# A minibinder against WD repeat-containing protein 36

How do you hold on to a surface where greasy and charged side chains sit side by side? That is the problem posed by our site on WD repeat-containing protein 36. Its strands and loops present aromatic rings and aliphatic groups, interleaved with lysines and acids. A binder has to cover the nonpolar patches while leaving the polar groups either a partner or access to water.

Here is the target sequence: MTLDILGPSPVTTKGNRYVLLKHVYEGPKENVLLLLPFGPHLIAVYEDSTLIVWDIKAEEITAEIPFTNISISAIVHPSTYLNKILLGSLQGCLQLWNLRTNKLIYTFDGWGSPVTVLEQAPAINVVAVGLECGDIYIHNLKFDETLMKFSQDWGAVTGLSFRTDQEDPPSDLFQHTAAEGSGTGLHT

And here is our starting design, a minibinder of 63 residues: MDEEILRKYLETYAELLAVSREFSGDSEDDEMRRQLEAHKRLYRRAKYYHDILEYQRREAARQ

Predicted starting complex, target first:
Amino acid sequence: MTLDILGPSPVTTKGNRYVLLKHVYEGPKENVLLLLPFGPHLIAVYEDSTLIVWDIKAEEITAEIPFTNISISAIVHPSTYLNKILLGSLQGCLQLWNLRTNKLIYTFDGWGSPVTVLEQAPAINVVAVGLECGDIYIHNLKFDETLMKFSQDWGAVTGLSFRTDQEDPPSDLFQHTAAEGSGTGLHT
Amino acid sequence: MDEEILRKYLETYAELLAVSREFSGDSEDDEMRRQLEAHKRLYRRAKYYHDILEYQRREAARQ
Repeated sequence: MTLDILGPSPVTTKGNRYVLLKHVYEGPKENVLLLLPFGPHLIAVYEDSTLIVWDIKAEEITAEIPFTNISISAIVHPSTYLNKILLGSLQGCLQLWNLRTNKLIYTFDGWGSPVTVLEQAPAINVVAVGLECGDIYIHNLKFDETLMKFSQDWGAVTGLSFRTDQEDPPSDLFQHTAAEGSGTGLHT
Repeated sequence: MDEEILRKYLETYAELLAVSREFSGDSEDDEMRRQLEAHKRLYRRAKYYHDILEYQRREAARQ
């Protein structure tokens, strides 16, 4: 059984996954802020910055971690970072935590604006960081270095997506690099 | 080309490659923290030298 929580379609559930989501939303605390699938577990972050780890199959809590020194506003699991999560904060920084040991590993340089979204990029060690100010950073965690920056002017970044399938058209940027061989078939 | 800066760049880059081979997302917490600190320091130092060399290369091309 797999709990399938997709970015833009979190409401689609099947069988036992529907029951688990009801327990998460209506159970130990109110006001779920963030959800993250994490192997056989589901991580729920509540508005008070309490992080609860749920076992999907057993439908029970396996860990409860109250983060008292950070206001968690975004979460992602960087690919290949075993037992680790990346937390974004309203204070504008990123923190890498090991959930098994309950230890802060590293605090990345911040950007001075609340982090509103985190998304795994198609590359290992790379994440997208969306900020309340409207800036978007493509950041390499291994080197703590920004690779690219985008800005937009309609407010806080509330969602980001990397896709290589047909619903996420990387070809939207294709106009500037012109794929001359087969029209728009060439990518960067 | 500034030979001293080029040498420092190459030494820093070699050091970065050496530590990068050991990087693993499943490392123990203290080791991973040390790896991230080392990568950040070495990468930024290498970039510093690289940017100096690139500036010098562009200036030479302008005659």

Everything we will see, structures and outcomes alike, comes from computational models of the complex and their assessment, with nothing measured at the bench.

The binder meets the target with two helices and the loop between them. Helix 1 reaches the target's K142 and F143, the loop lies along its Y81, L82 and K84, and helix 2 runs from its N98 to its E145. Each round makes one mutation in the best design so far, which we will call the parent.

## The flanks of the interface

We begin with R to K at position 44, which is predicted to be tolerated. In the parent, this helix 2 arginine forms salt bridges with the target's D109 and E145 and a hydrogen bond to the backbone of D144. Lysine keeps the charge but lacks the broad guanidinium group, and it only grazes D109. Since giving up that network changes so little, it probably contributes less than its appearance suggests. We keep the parent.

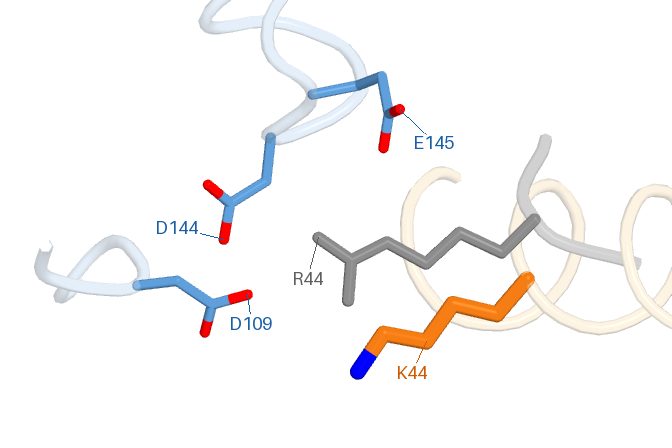
R to K at position 44 beside target D109, D144 and E145, with the old side chain gray, the new one orange and target residues blue. These views use one predicted model apiece and draw its polar contacts as dashes; the text follows the consensus of the predictions, so the two can differ.

Next comes D to N at position 29, and it is predicted to be severely damaging. The aspartate, at the start of helix 2, hydrogen bonds to the target's N98 and T101 and rests against them and I105. With asparagine, the model finds no reliable placement for the binder. The shape is almost the same, but the charge is gone and an acceptor oxygen has become a donor group, so we can infer that the carboxylate itself matters. D29 stays.

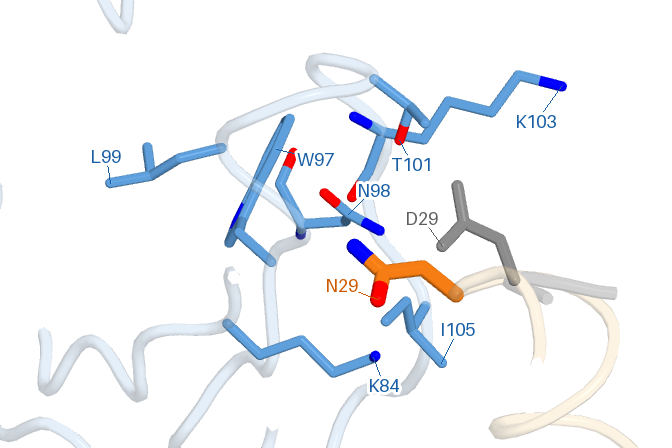
D to N at position 29, overlaid on the parent's pose, with target K84, N98, T101, K103 and I105.

Changing L to E at position 10 is predicted to improve binding. Neither side chain makes lasting contact with the target from this spot on helix 1, so the contacts do not explain the gain. Glutamate may simply suit a water-facing position better than leucine, but that is conjecture. The design with E10 becomes the parent.

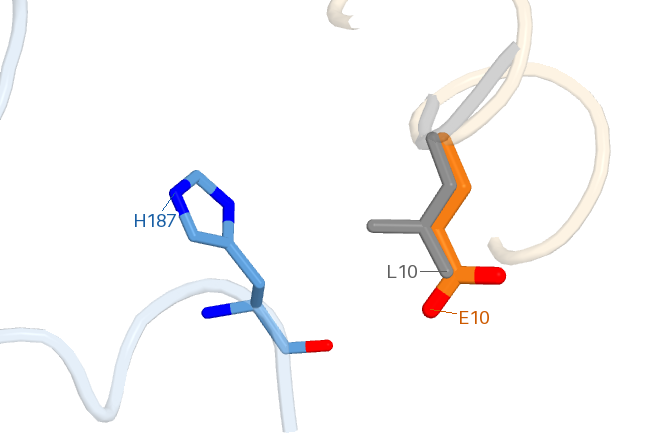
L to E at position 10, with the old binder overlaid on the new pose and target H187 drawn.

## Helix 1, the loop and the turn into helix 2

With S to Y at position 20, binding is predicted to be strongly impaired. The small serine on helix 1 hydrogen bonds to the target's K142. Tyrosine has a hydrogen bond to K142 involving the backbone and lays its ring against K142 and F143, while the binder's K40 and R44 lose their salt bridges to target D109. A plausible reading is that the ring is too bulky here and disturbs the seating of the helices. We stay with serine.

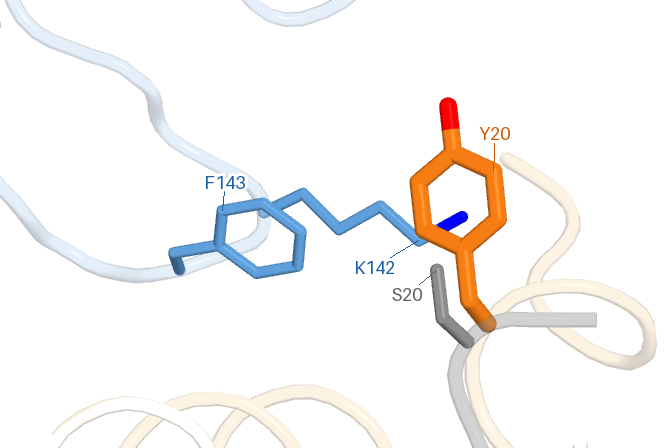
S to Y at position 20, with target K142 and F143.

One turn back along the helix, L to H at position 16 is predicted to be highly damaging. In the current parent, the leucine only brushes the target's F143. Histidine packs against that ring, and the binder's H39 gains a hydrogen bond to the backbone of target K142, so the contacts alone would mislead us. Perhaps a polar imidazole is costly to shield from water beside a phenylalanine. L16 is retained.

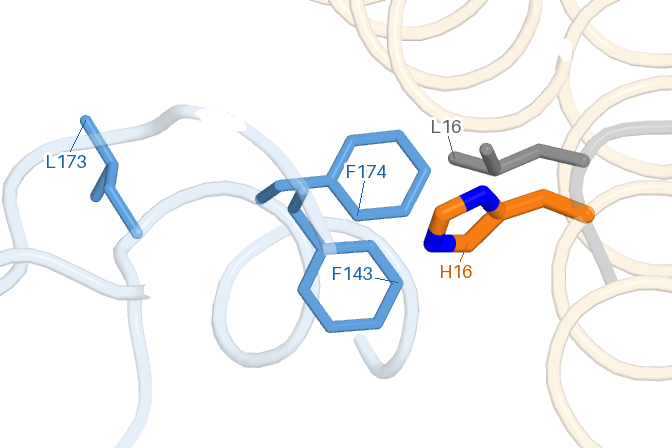
L to H at position 16, with target F143, L173 and F174.

In the loop, D to N at position 26 is predicted to be tolerated. Aspartate and asparagine both lean on the target's L82, a contact that has no use for a charge. Notice that this is the same substitution we saw at position 29; the likely difference is that here the carboxylate has no hydrogen-bonding partner on the target. The parent is unchanged.

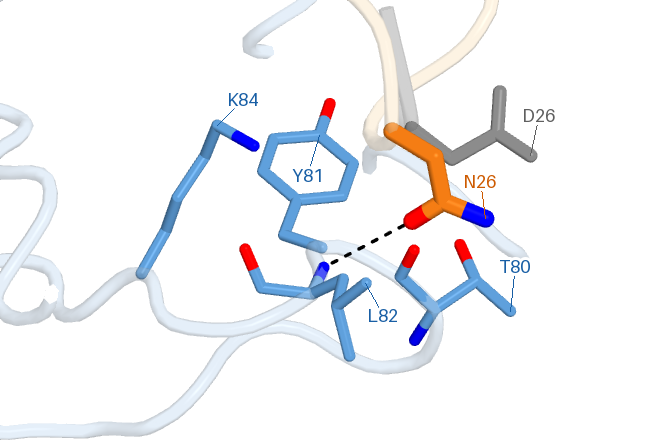
D to N at position 26, with target T80, Y81, L82 and K84.

The mutation F to L at position 23 is predicted to impair binding. This loop phenylalanine packs against the target's Y81 and K142. Leucine still reaches K142 but loses Y81, and the backbone hydrogen bond from binder S27 to target K84 disappears too. The ring seems to span a gap that a shorter side chain cannot, perhaps steadying the loop as it does so. We keep F23.

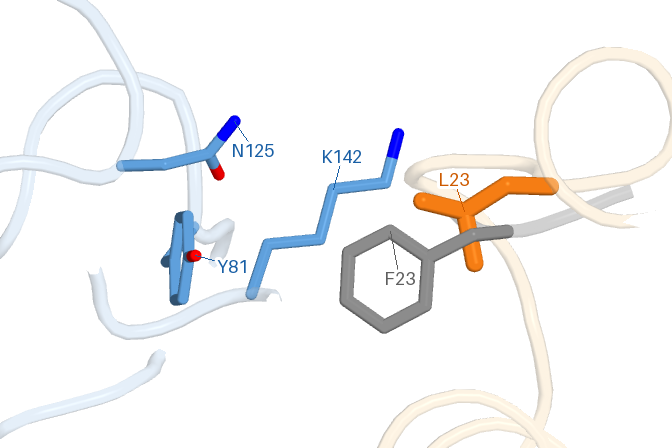
F to L at position 23, with target Y81, N125 and K142.

At the same site, F to I at position 23 is predicted to impair binding severely. Again K142 is kept and Y81 is lost, but now the disturbance reaches helix 2: H39 comes away from target K142, Y43 from F143, and R44 from the backbone of D144. Isoleucine branches close to the main chain, which may make it more awkward here than leucine. Evidently being hydrophobic is not enough, and the phenylalanine remains.

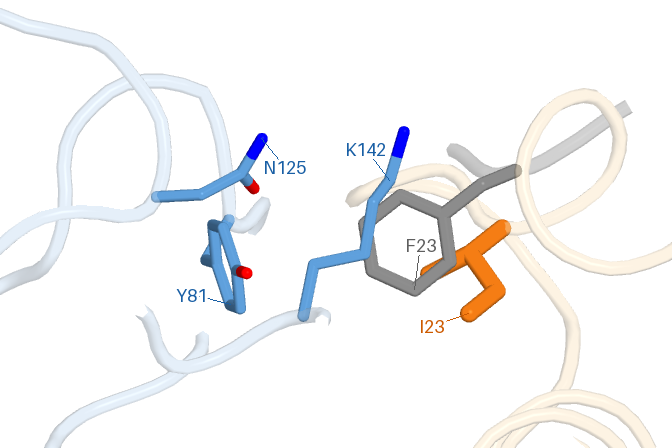
F to I at position 23, with target Y81, N125 and K142.

Where the loop gives way to helix 2, D to L at position 29 is predicted to be very damaging. Leucine might pack on the target's I105, but it cannot replace the aspartate's hydrogen bonds to N98 and T101, and no dependable complex emerges. Together with the asparagine result, this suggests that the position needs a charged acceptor. Aspartate stays in the parent.

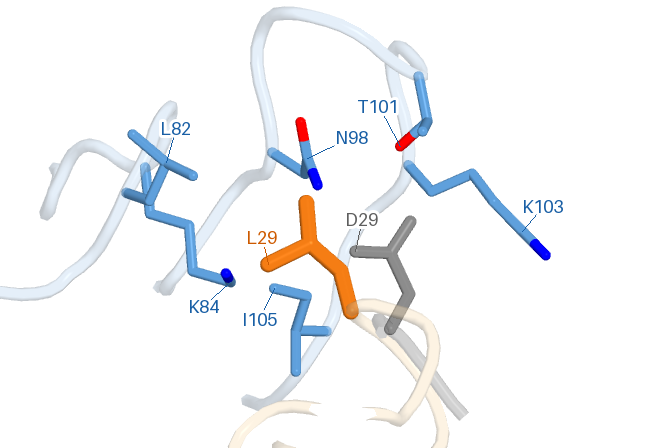
D to L at position 29, overlaid on the parent's pose, with target K84, N98, T101 and I105.

Back on helix 1, E replaces L at position 16, and the mutation is predicted to be severely damaging. The leucine's light touch on target F143 gives way to a model in which the binder's position is uncertain. A carboxylate is expensive to strip of water next to a nonpolar ring. With histidine faring poorly as well, we can infer that this position favors nonpolar character, and we keep leucine.

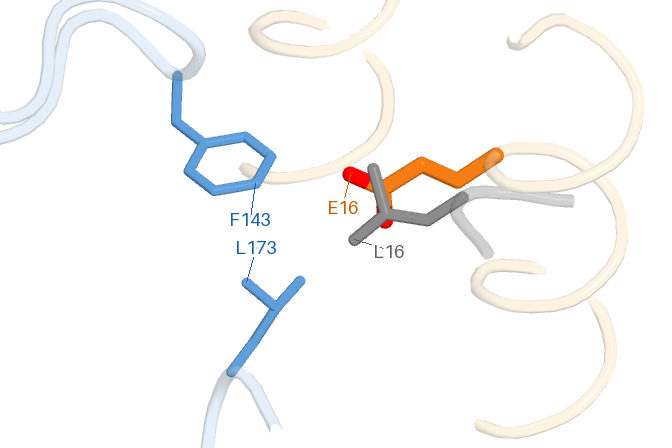
L to E at position 16, overlaid on the parent's pose, with target F143 and L173.

For S to D at position 27, the prediction is that the mutation is tolerated. The loop's hydrogen bond to target K84 here runs through the backbone, so it survives the change of side chain. Nearby, the binder's E22 gains a hydrogen bond to N125 and a salt bridge to K142, and F23 gains a backbone hydrogen bond to T80, while G25 and M32 lose their contacts with K84. These gains and losses appear to cancel, and the parent stands.

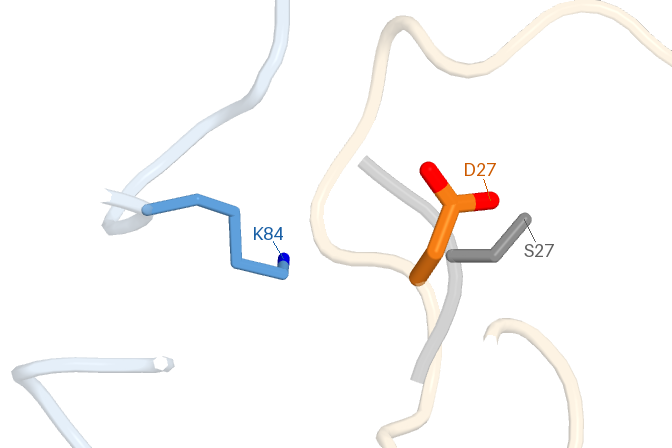
S to D at position 27, with target K84.

## The face of helix 2

Turning E to N at position 37 is predicted to be neutral for binding. Either side chain rests on the target's Y106. The binder's R33 picks up hydrogen bonds to the backbone of target L104 and I105, whereas K40 and R44 let go of D109, and R44 also leaves the backbone of D144. The helix seems able to trade polar contacts along this edge at little cost. We keep E37.

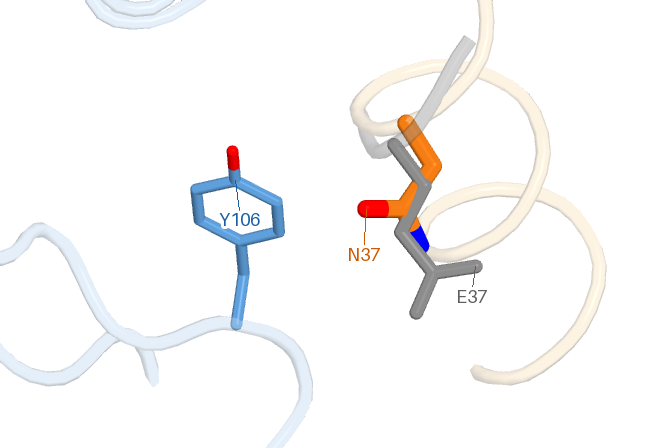
E to N at position 37, with target Y106.

Now take H to S at position 39, which is predicted to be advantageous. Histidine packs against the target's K142 and F143. Serine keeps that packing and adds a hydrogen bond to the backbone of K142. Farther along the helix, the binder's K47 and H50 now reach target F174, although K40 and R44 lose their salt bridges to D109. The smaller side chain probably lets the helix settle toward F174. This design, carrying E10 and S39, is the new parent.

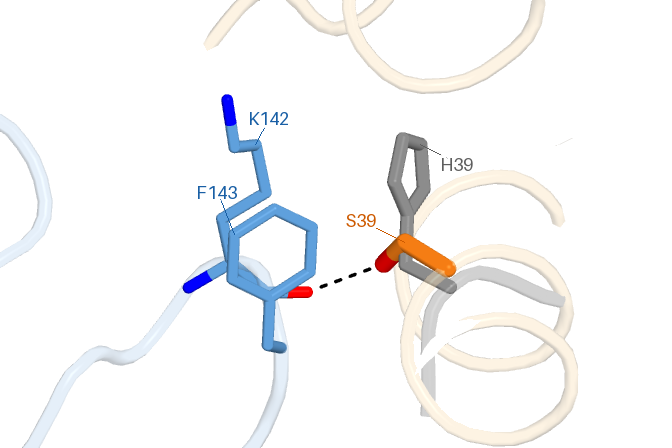
H to S at position 39, with target K142 and F143.

Reversing a charge, K to E at position 47, is predicted to impair binding greatly. The lysine lies against the target's F174, where its long hydrocarbon stem suits the ring. With glutamate, the model cannot dock the binder convincingly. The shorter acid likely covers the ring less well and may be repelled by the target's nearby E145. K47 is kept.

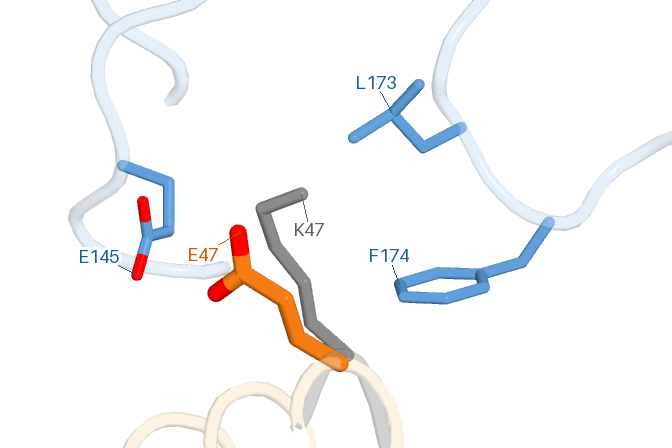
K to E at position 47, overlaid on the parent's pose, with target E145, L173 and F174.

In the middle of the interface, L to D at position 36 is predicted to be severely damaging. The leucine packs on the target's Y106 and K142, and with aspartate no trustworthy binding arrangement is found. One might expect an acid to pair with K142, but the likelier effect is to remove nonpolar packing and force a charge into a sheltered spot. The parent keeps L36.

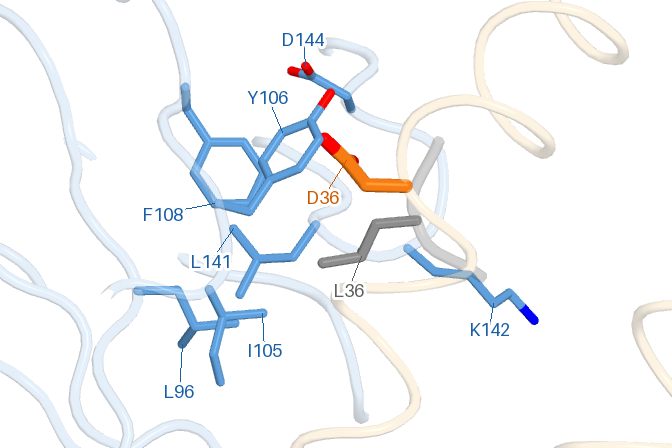
L to D at position 36, overlaid on the parent's pose, with target L96, I105, Y106 and K142.

## The interface as a whole

The best design carries two mutations, L to E at position 10 and H to S at position 39. It is predicted to bind far better than the starting design, and its interface is modelled with confidence.

Here is its sequence: MDEEILRKYEETYAELLAVSREFSGDSEDDEMRRQLEASKRLYRRAKYYHDILEYQRREAARQ

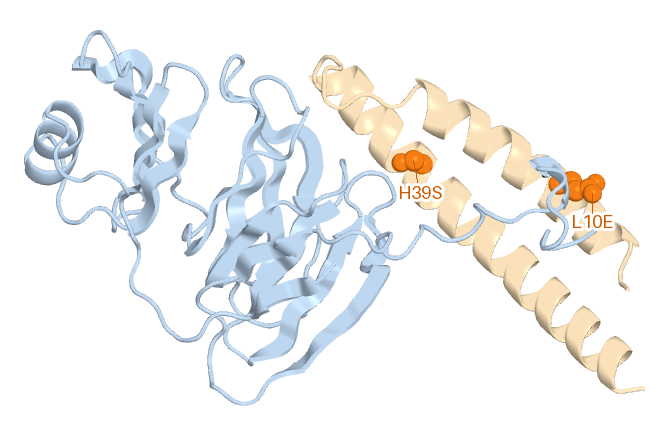
The final complex, with the target pale blue, the binder pale orange and the side chains that differ from the start as orange spheres.

So what does this target want from a binder? The predictions favor a nonpolar center, with L36 against the target's Y106 and K142, L16 beside F143, and an aromatic ring at position 23 spanning Y81 and K142. They favor aspartate at position 29, facing N98 and T101, and small hydroxyl side chains at positions 20 and 39, hydrogen bonding to K142. Lysine is preferred to glutamate at position 47, by the target's F174, and glutamate to leucine at position 10, away from the contacts. The binder's M32 and Y43 also pack broadly, though neither was varied.

Positions 26, 27, 37 and 44 accept the polar replacements tried, and the salt bridges to target D109 appear dispensable. What the predictions advise against is polarity at position 16, an acid at 36 or 47, a bulky ring at 20, an aliphatic substitute at 23, and any loss of the carboxylate at 29.